Scientist: How does a nanobody grip a mostly helical surface where greasy side chains lie among charged and polar ones? It has to cover the former without stranding the latter away from water. The target is a DNA-binding protein from Novosphingobium umbonatum, possibly just one domain of it.

The target sequence is: MGLPMKQEAALESQNHLMKTEEAGRYLGLSSSLLNKLRLTGGGPVFVRLAGRAIRYRKADLDAWVNASVMASTSAYPESTGAAA

The starting nanobody is: QVQLQESGGGLVQAGGSLRLSCTYSGQTSSILLMGWFRQAPGKERETVATIFFRAGYTQYADAVKGRFTISRDNAKDTVYLEMNSLKPEDTAVYYCASLSIGDDAKFTTNWGQGTQVTVSS

Here is the predicted structure of the unmutated complex.
């Protein structure tokens, strides 16, 4: 049902940064969709390391998912207020 | 579309246990995650626990960690919330919800009707 405890604990760390592929596996979404959302907006908050590397924090992915659940429609631009 | 039906709420004494069930049906292949959410009188609806359908990761609100467990039984198309060591502050209407993504990359949330949980001292 869930992942092994060791792997789940690592994902719960605030310092763990996921590459786009790992973030996709976590969310159940393709890397292509996450890449598209970075370009068009409306995706999770991400971090740009050293000017090039894209990383996602678990907390930001969880916040994005929670905001999406609380909204009555599909993915939102980052600026919507629907995520109360 | 995804249809959700909740059950298992009720009145229970502090320290007691309760198990909520949420049966899902319809276009279930599009579900990314399901979860339990709660709303007490005069408060905003808040996340209690979620489970991702593909990878099985779970998430819990700090207030319920160690006391509540979310799980999924694929054979029964049911998500459960096992609630142990209940406190009066857990009193709320509990809602099951699913988050799905369509072919157009848009998210859709489906909510259950809610089930009342009341914890008395």
């Amino acid at each position: 049902m869930g992942l092994p405890m060791k792997q789940e604990a690592a994902l719960e760390s605030q310092n763990h940064l996921m590459k786009t592929e790992e973030a996709g596996r976590y969310l159940g979404l393709s890397s292509s969709l996450l890449n598209k959302l970075r370009l068009t907006g409306g995706g999770p908050v991400f971090v740009r390391l050293a000017g090039r590397a894209i990383r996602y924090r678990k907390a930001d992915l969880d916040a994005w998912v929670n905001a999406s659940v609380m909204a009555s429609t599909s993915a939102y631009p980052e600026s919507t207020g629907a995520a109360a | 579309q995804v249809q959700l039906q909740e059950s298992g709420g009720g009145l229970v004494q502090a320290g007691g246990s309760l198990r909520l069930s949420c049966t899902y049906s319809g276009q279930t292949s599009s579900i990314l995650l399901m979860g339990w959410f709660r709303q007490a009188p005069g408060k905003e609806r808040e996340t209690v626990a979620t489970i991702f359908f593909r990878a099985g990761y779970t998430q819990y609100a700090d207030a319920v960690k160690g006391r509540f467990t979310i799980s999924r039984d694929n054979a029964k198309d049911t998500v459960y919330l096992e609630m142990n060591s209940l406190k009066p502050e857990d009193t709320a209407v509990y809602y099951c919800a699913s988050l799905s993504i369509g072919d157009d990359a848009k998210f859709t949330t489906n909510w259950g009707q809610g089930t009342q949980v009341t914890v008395s001292s």

Colleague: Every structure and binding effect here comes from computation rather than measurement. Numbering runs sequentially along each chain, with no antibody scheme. At the start, the binder's CDR2 loop lies against target Y26, L27, D62 and V65, while CDR3 covers target W64, S68 and V69, with help from CDR1 and the framework nearby. Each design mutates the best binder so far, which we call the template.

Scientist: Is binding better after K106G, or not?

Colleague: Not better; it's predicted to be about the same. Neither lysine nor glycine at this CDR3 position keeps a lasting contact with the target, so the side chain seems dispensable. The starting design remains the template.

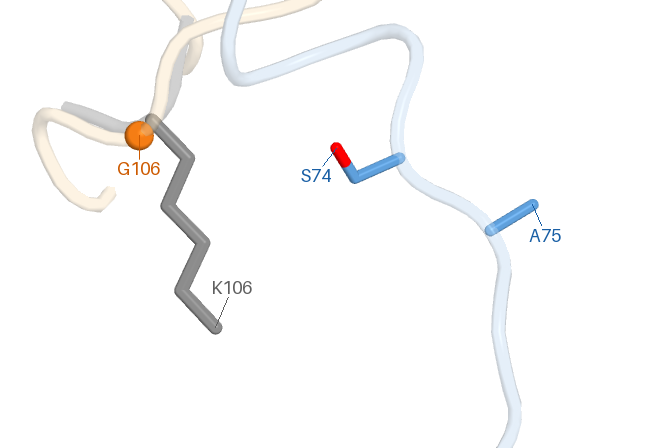
K106G near target S74 and A75, with the old side chain in gray, the new residue in orange and the target's residues in blue. In every panel, a dashed line is a polar contact in that particular model; the discussion ignores those that don't recur across predictions.

Scientist: Would the L99W design outcompete the template for the target?

Colleague: No, it's expected to lose badly. Leucine in CDR3 rests on target S68 and V69, whereas the tryptophan design has no reliable placement. The large ring may be hard to accommodate in this setting.

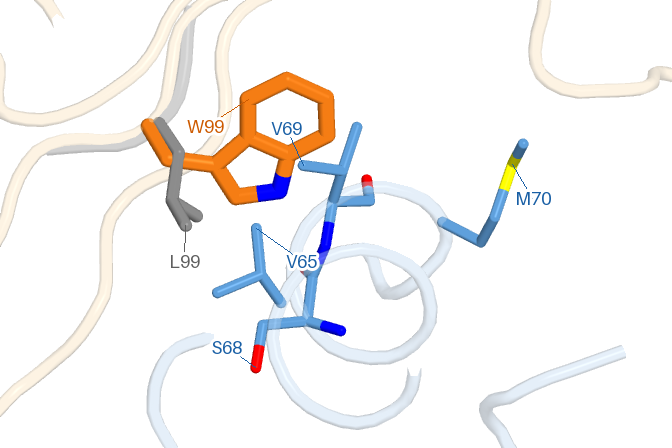
L99W laid onto the earlier design's pose, beside target V65, S68, V69 and M70.

Scientist: With F52Y, would you call the result a stronger or weaker binder?

Colleague: Stronger, by prediction. The CDR2 phenylalanine sits against target Y26, L27 and V65. Tyrosine keeps those contacts and, as the pose shifts, adds a hydrogen bond to target D62. Its hydroxyl probably suits a spot where a hydrophobic patch borders a carboxylate. F52Y joins the template.

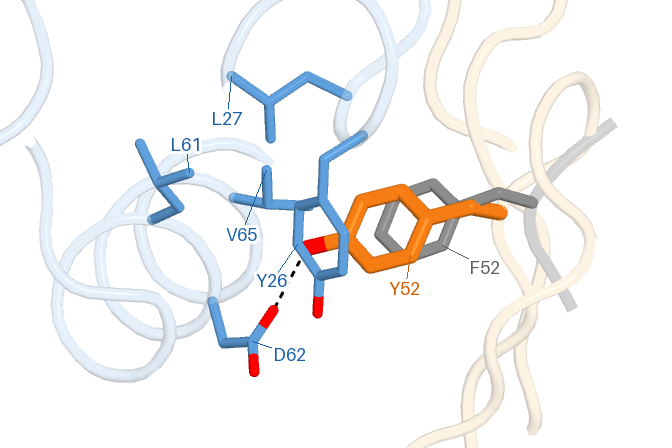
F52Y among target Y26, L27, L61, D62 and V65.

Scientist: Suppose we introduce Y52F and L99N together. What happens to binding?

Colleague: Predicted binding falls sharply, and no dependable pose emerges. The reversion removes the hydroxyl that bonds to target D62, while asparagine puts a polar amide where leucine meets target S68 and V69. Either could hurt, and this pairing doesn't separate them.

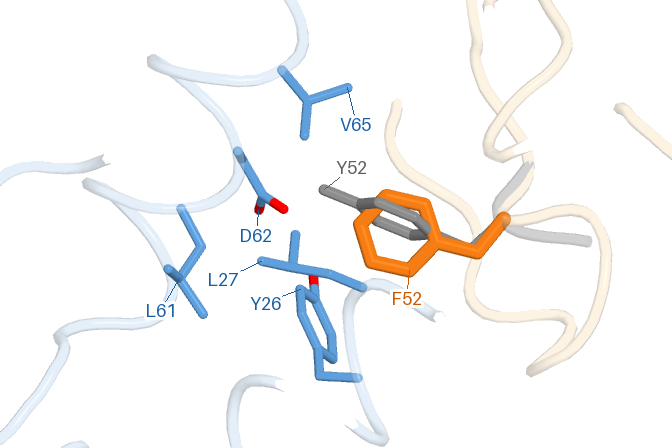
Y52F laid onto the earlier design's pose, with target Y26, L27, D62 and V65.

Scientist: With tyrosine now at binder position 52, does L99W undermine what the template does well?

Colleague: Yes, severely, in the model. Tryptophan keeps leucine's contact with target V69 but exchanges target S68 for a hydrogen bond to S72. The binder shifts, and despite some new contacts, its framework residues F37 and W111 leave target M70 and V69. Fitting the ring seems to cost packing elsewhere.

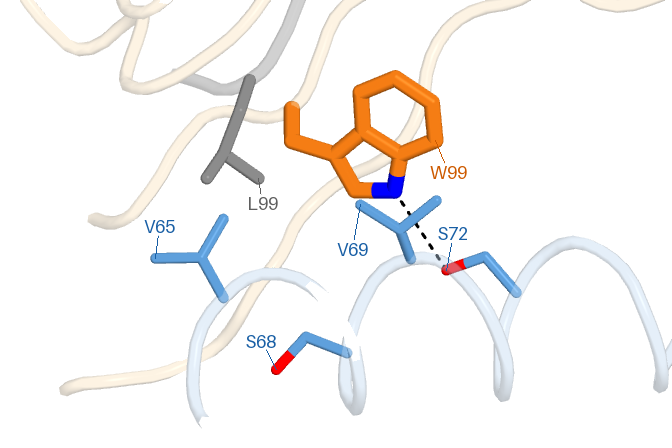
L99W with target V65, S68, V69 and S72.

Scientist: How does Y57S alter the way the binder recognises the target?

Colleague: Modelled recognition improves. Both tyrosine and serine at this CDR2 position touch target Y26, so the contacts alone don't explain it. The pose shifts, and perhaps the smaller residue lets the loop settle more comfortably. The template now carries F52Y and Y57S.

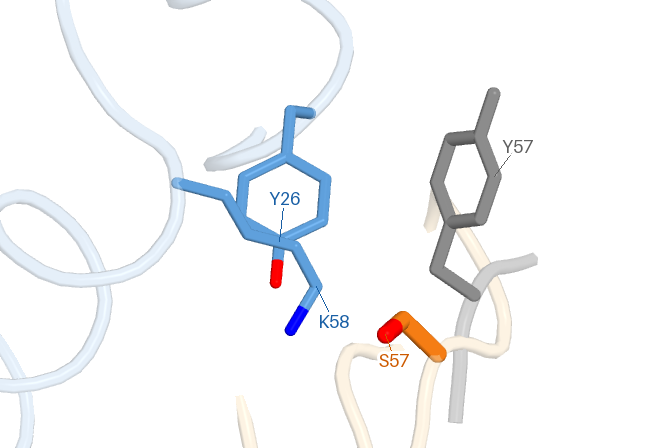
Y57S beside target Y26 and K58.

Scientist: Is binding better after L99M?

Colleague: No, it's predicted to be much worse. Methionine touches target S68 and V69 as leucine does, but the binder moves. It gains some contacts, while its T109 loses a hydrogen bond to the backbone of target V69 and its W111 leaves that same valine. Hydrophobicity alone apparently isn't enough here.

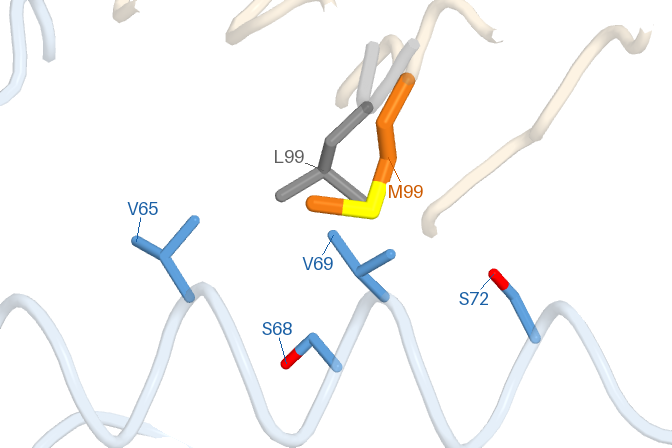
L99M with target V65, S68, V69 and S72.

Scientist: Would Y52K outcompete the template?

Colleague: No, it's expected to lose by a wide margin. The template's tyrosine lies against target Y26, L27, D62 and V65, and the lysine design finds no convincing pose. Lysine could in principle pair with the aspartate, but charge seems a poor substitute for the ring.

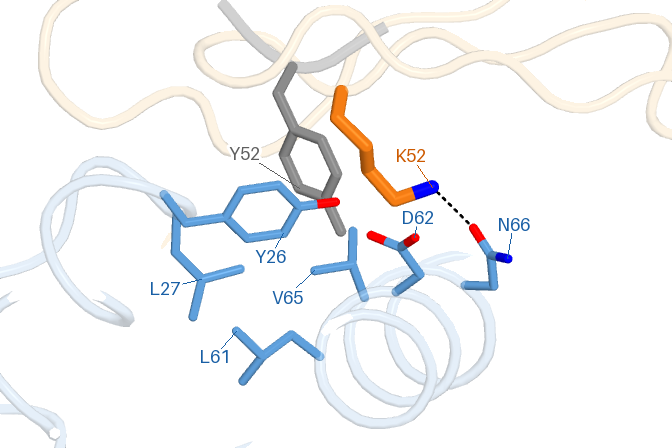
Y52K near target Y26, L27, D62, V65 and N66.

Scientist: Do Y52M and T109H together make a stronger or weaker binder?

Colleague: Much weaker, as computed. In a shifted pose, methionine still touches target D62 and V65 but loses Y26, L27 and the hydrogen bond to D62. In CDR3, histidine trades threonine's bond to the target V69 backbone for one to the S68 backbone, and also bonds to target S72. Either mutation could be responsible.

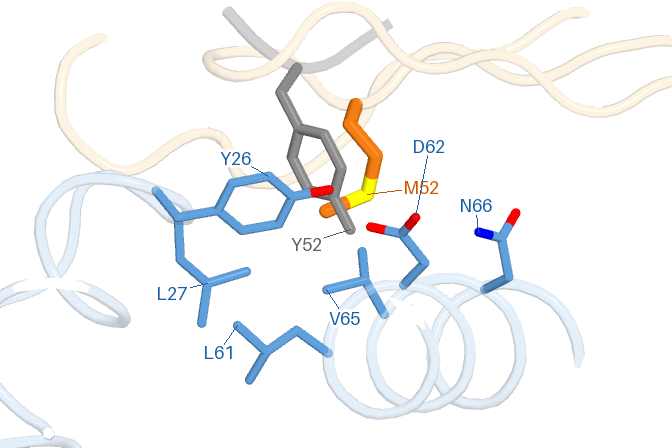
Y52M near target Y26, L27, D62, V65 and N66.

Scientist: Say we introduce R54N. What happens to binding?

Colleague: Predicted binding stays put. Both residues at this CDR2 position touch target G28, and asparagine adds a hydrogen bond to the backbone of target R25. That bond may merely replace one to water. The template keeps its arginine.

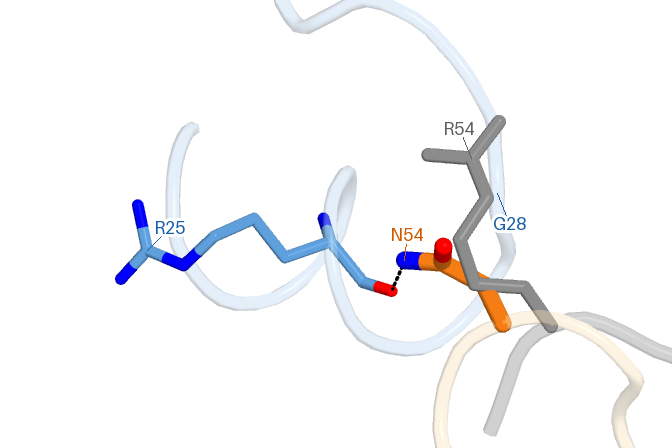
R54N beside target R25 and G28.

Scientist: Does L32Y with N110Q undermine the template?

Colleague: Yes, the predicted damage is large. The CDR1 leucine rests on target G28 and L29; tyrosine spreads over target L27, L29 and V65 and bonds to the L27 backbone. Meanwhile binder Y52, A55 and I101 lose packing against target D62, Y26 and L29, respectively. In CDR3, asparagine only grazes target A75 and glutamine has no lasting partner. I suspect the new ring displaces its neighbours, but its effect isn't isolated.

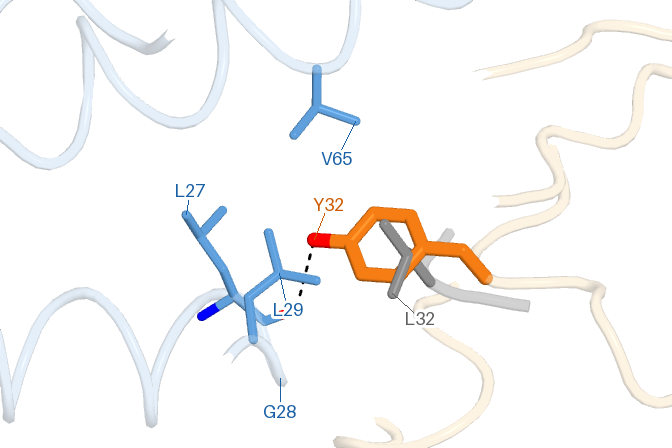
L32Y with target L27, G28, L29 and V65.

Scientist: How does Y52R alter recognition?

Colleague: It worsens greatly in the model, with no trustworthy pose. As with lysine, a positive charge apparently can't replace tyrosine's fit against target Y26, L27 and V65, even with target D62 close by.

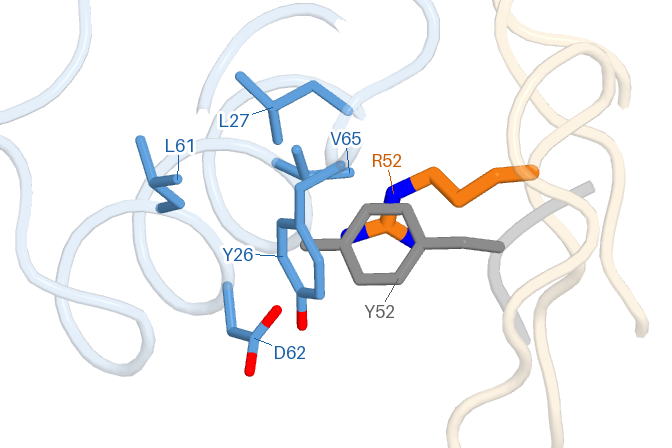
Y52R near target Y26, L27, L61, D62 and V65.

Scientist: Is binding better after L99W and A105E together, or not?

Colleague: Better, yes, by prediction. Tryptophan now covers target W64 and V65 as well as the S68 and V69 that leucine reaches. Further along CDR3, alanine only brushes target L33, whereas glutamate lies against it and forms a salt bridge with target K36. Both mutations enter the template.

Since L99W alone fares badly in earlier templates, context seems to matter. The salt bridge may hold the loop where the ring fits, but Y57S is also present now, so neither new mutation can take sole credit.

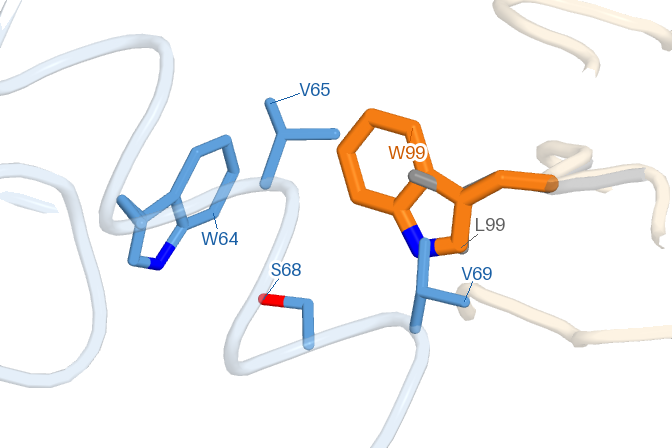
L99W with target W64, V65, S68 and V69, the old binder laid onto the new pose.

Scientist: Would E105Q outcompete this template?

Colleague: No, it's expected to lose heavily. Glutamine is about the same size but neutral, so the salt bridge to target K36 disappears. It touches target K36 and L37 and bonds to T40, but the pose shifts, and binder F37 and T47 lose their holds on target M70 and N66. This single mutation suggests that the negative charge matters here.

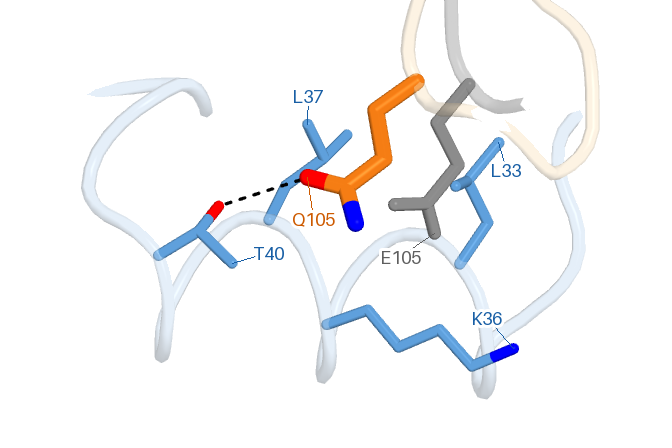
E105Q with target L33, K36, L37 and T40, the old binder laid onto the new pose.

Scientist: With T58R and W99V, is the binder stronger or weaker?

Colleague: Weaker, as modelled. Binder position 58, in CDR2, has no persistent target contact before or after. Valine hardly reaches target V69, where tryptophan spans W64, V65, S68 and V69, and binder T109 loses its bond to the target backbone. Lost coverage is the likelier cause, though the arginine could contribute.

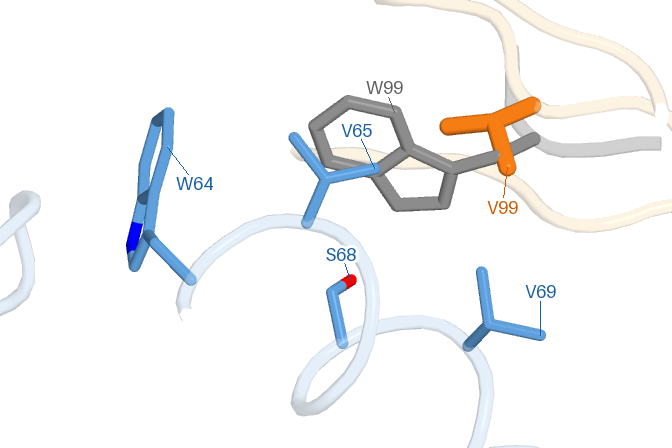
W99V facing target W64, V65, S68 and V69.

Scientist: And if we introduce T58K and W99Q, what happens to binding?

Colleague: Computed binding decreases. Lysine, like the threonine, finds no steady partner. Glutamine bonds to target S68 and touches V69 but gives up W64 and V65. The pose shifts, and binder T109 again loses its bond. A polar contact seems not to repay the ring's surface, though the two mutations remain entangled.

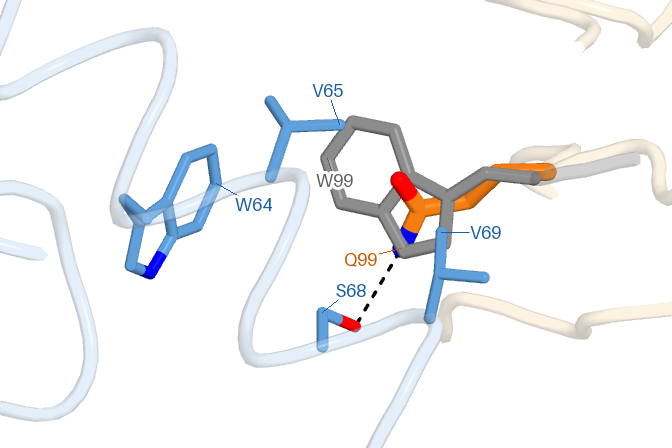
W99Q facing target W64, V65, S68 and V69.

Scientist: Do S57R and F107W undermine what the template does well?

Colleague: Yes, badly, according to the prediction. Arginine keeps serine's contact with target Y26 and adds a hydrogen bond to it. In CDR3, phenylalanine nestles among target L29, L37 and W64, while tryptophan leaves both leucines and lies on W64 and S68. The binder shifts and loses framework contacts with target M70 and N66. Extra bulk at either position may be to blame.

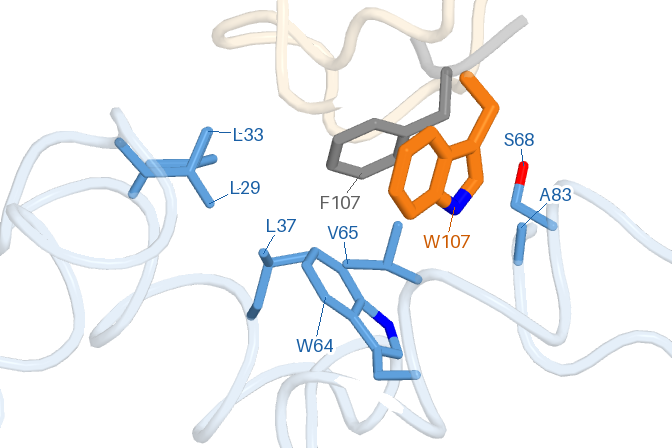
F107W among target L29, L33, L37, W64, V65 and S68.

Scientist: How do Y52N and T109S alter recognition?

Colleague: Predicted recognition is far worse. Asparagine bonds to the backbone of target Y26 but loses tyrosine's packing and its bond to target D62. Serine bonds to target S72 in place of the V69 backbone, and binder S57 comes off target Y26. The missing ring is a plausible cause, without clearing T109S.

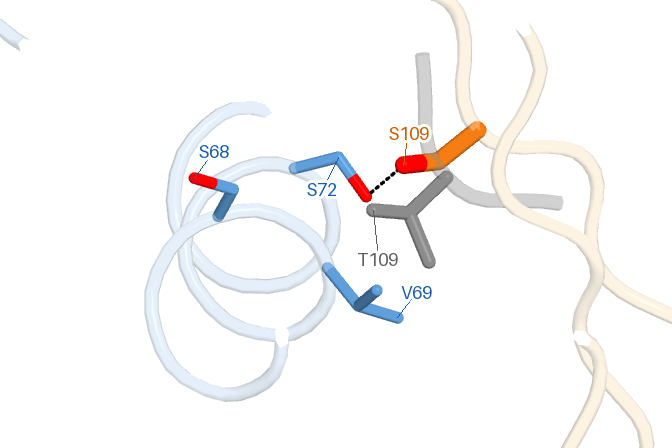
T109S beside target S68, V69 and S72.

Scientist: Is binding better after Y52I and A55S?

Colleague: No, it's computed to be much worse. Isoleucine retains target Y26 and L27 but loses D62 and V65. Nearby in CDR2, serine keeps alanine's contact with target Y26 and bonds to its backbone, and binder Q59 gains a bond to target D62. Those bonds apparently don't make up for the tyrosine, although neither mutation is tested alone.

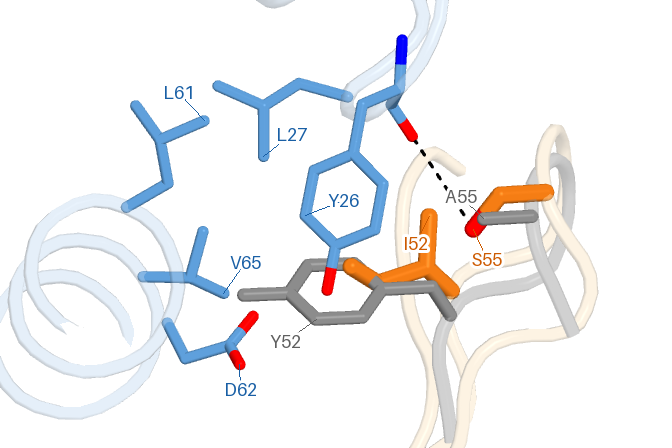
Y52I and A55S with target Y26, L27, L61, D62 and V65.

Scientist: So which design is best overall?

Colleague: The one carrying F52Y, Y57S, L99W and A105E. It's predicted to bind far better than the start, with a confidently modelled interface.

Its sequence is: QVQLQESGGGLVQAGGSLRLSCTYSGQTSSILLMGWFRQAPGKERETVATIYFRAGSTQYADAVKGRFTISRDNAKDTVYLEMNSLKPEDTAVYYCASWSIGDDEKFTTNWGQGTQVTVSS

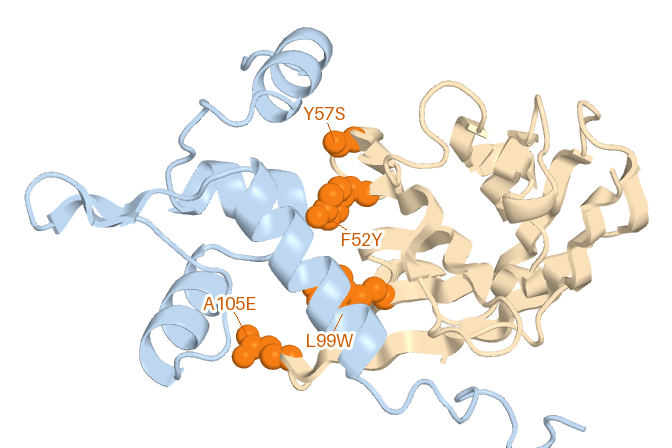
The whole final complex, with the target in pale blue, the binder in pale orange and the side chains that differ from the start as orange spheres.

Scientist: Then what does this target want from a binder?

Colleague: The predictions favor aromatic rings on its hydrophobic patches, with polar partners at their edges. In CDR2, that means tyrosine at 52, covering target Y26, L27 and V65 while bonding to D62, and a small serine at 57. In CDR3, they favor tryptophan at 99 across target W64, V65, S68 and V69, in company with glutamate at 105 for target K36.

The best design also keeps binder L32 on target L29, binder F107 among target L29, L37 and W64, and binder T109 bonded to the target V69 backbone, though the evidence for each comes from paired mutations. Framework F37 and W111 cover target V69 and M70.

The predictions argue against replacing the tyrosine at 52, neutralising 105, or changing 99 without regard to its surroundings. They also caution against trading broad packing for a new hydrogen bond, since several designs gain such bonds and are still expected to bind less well.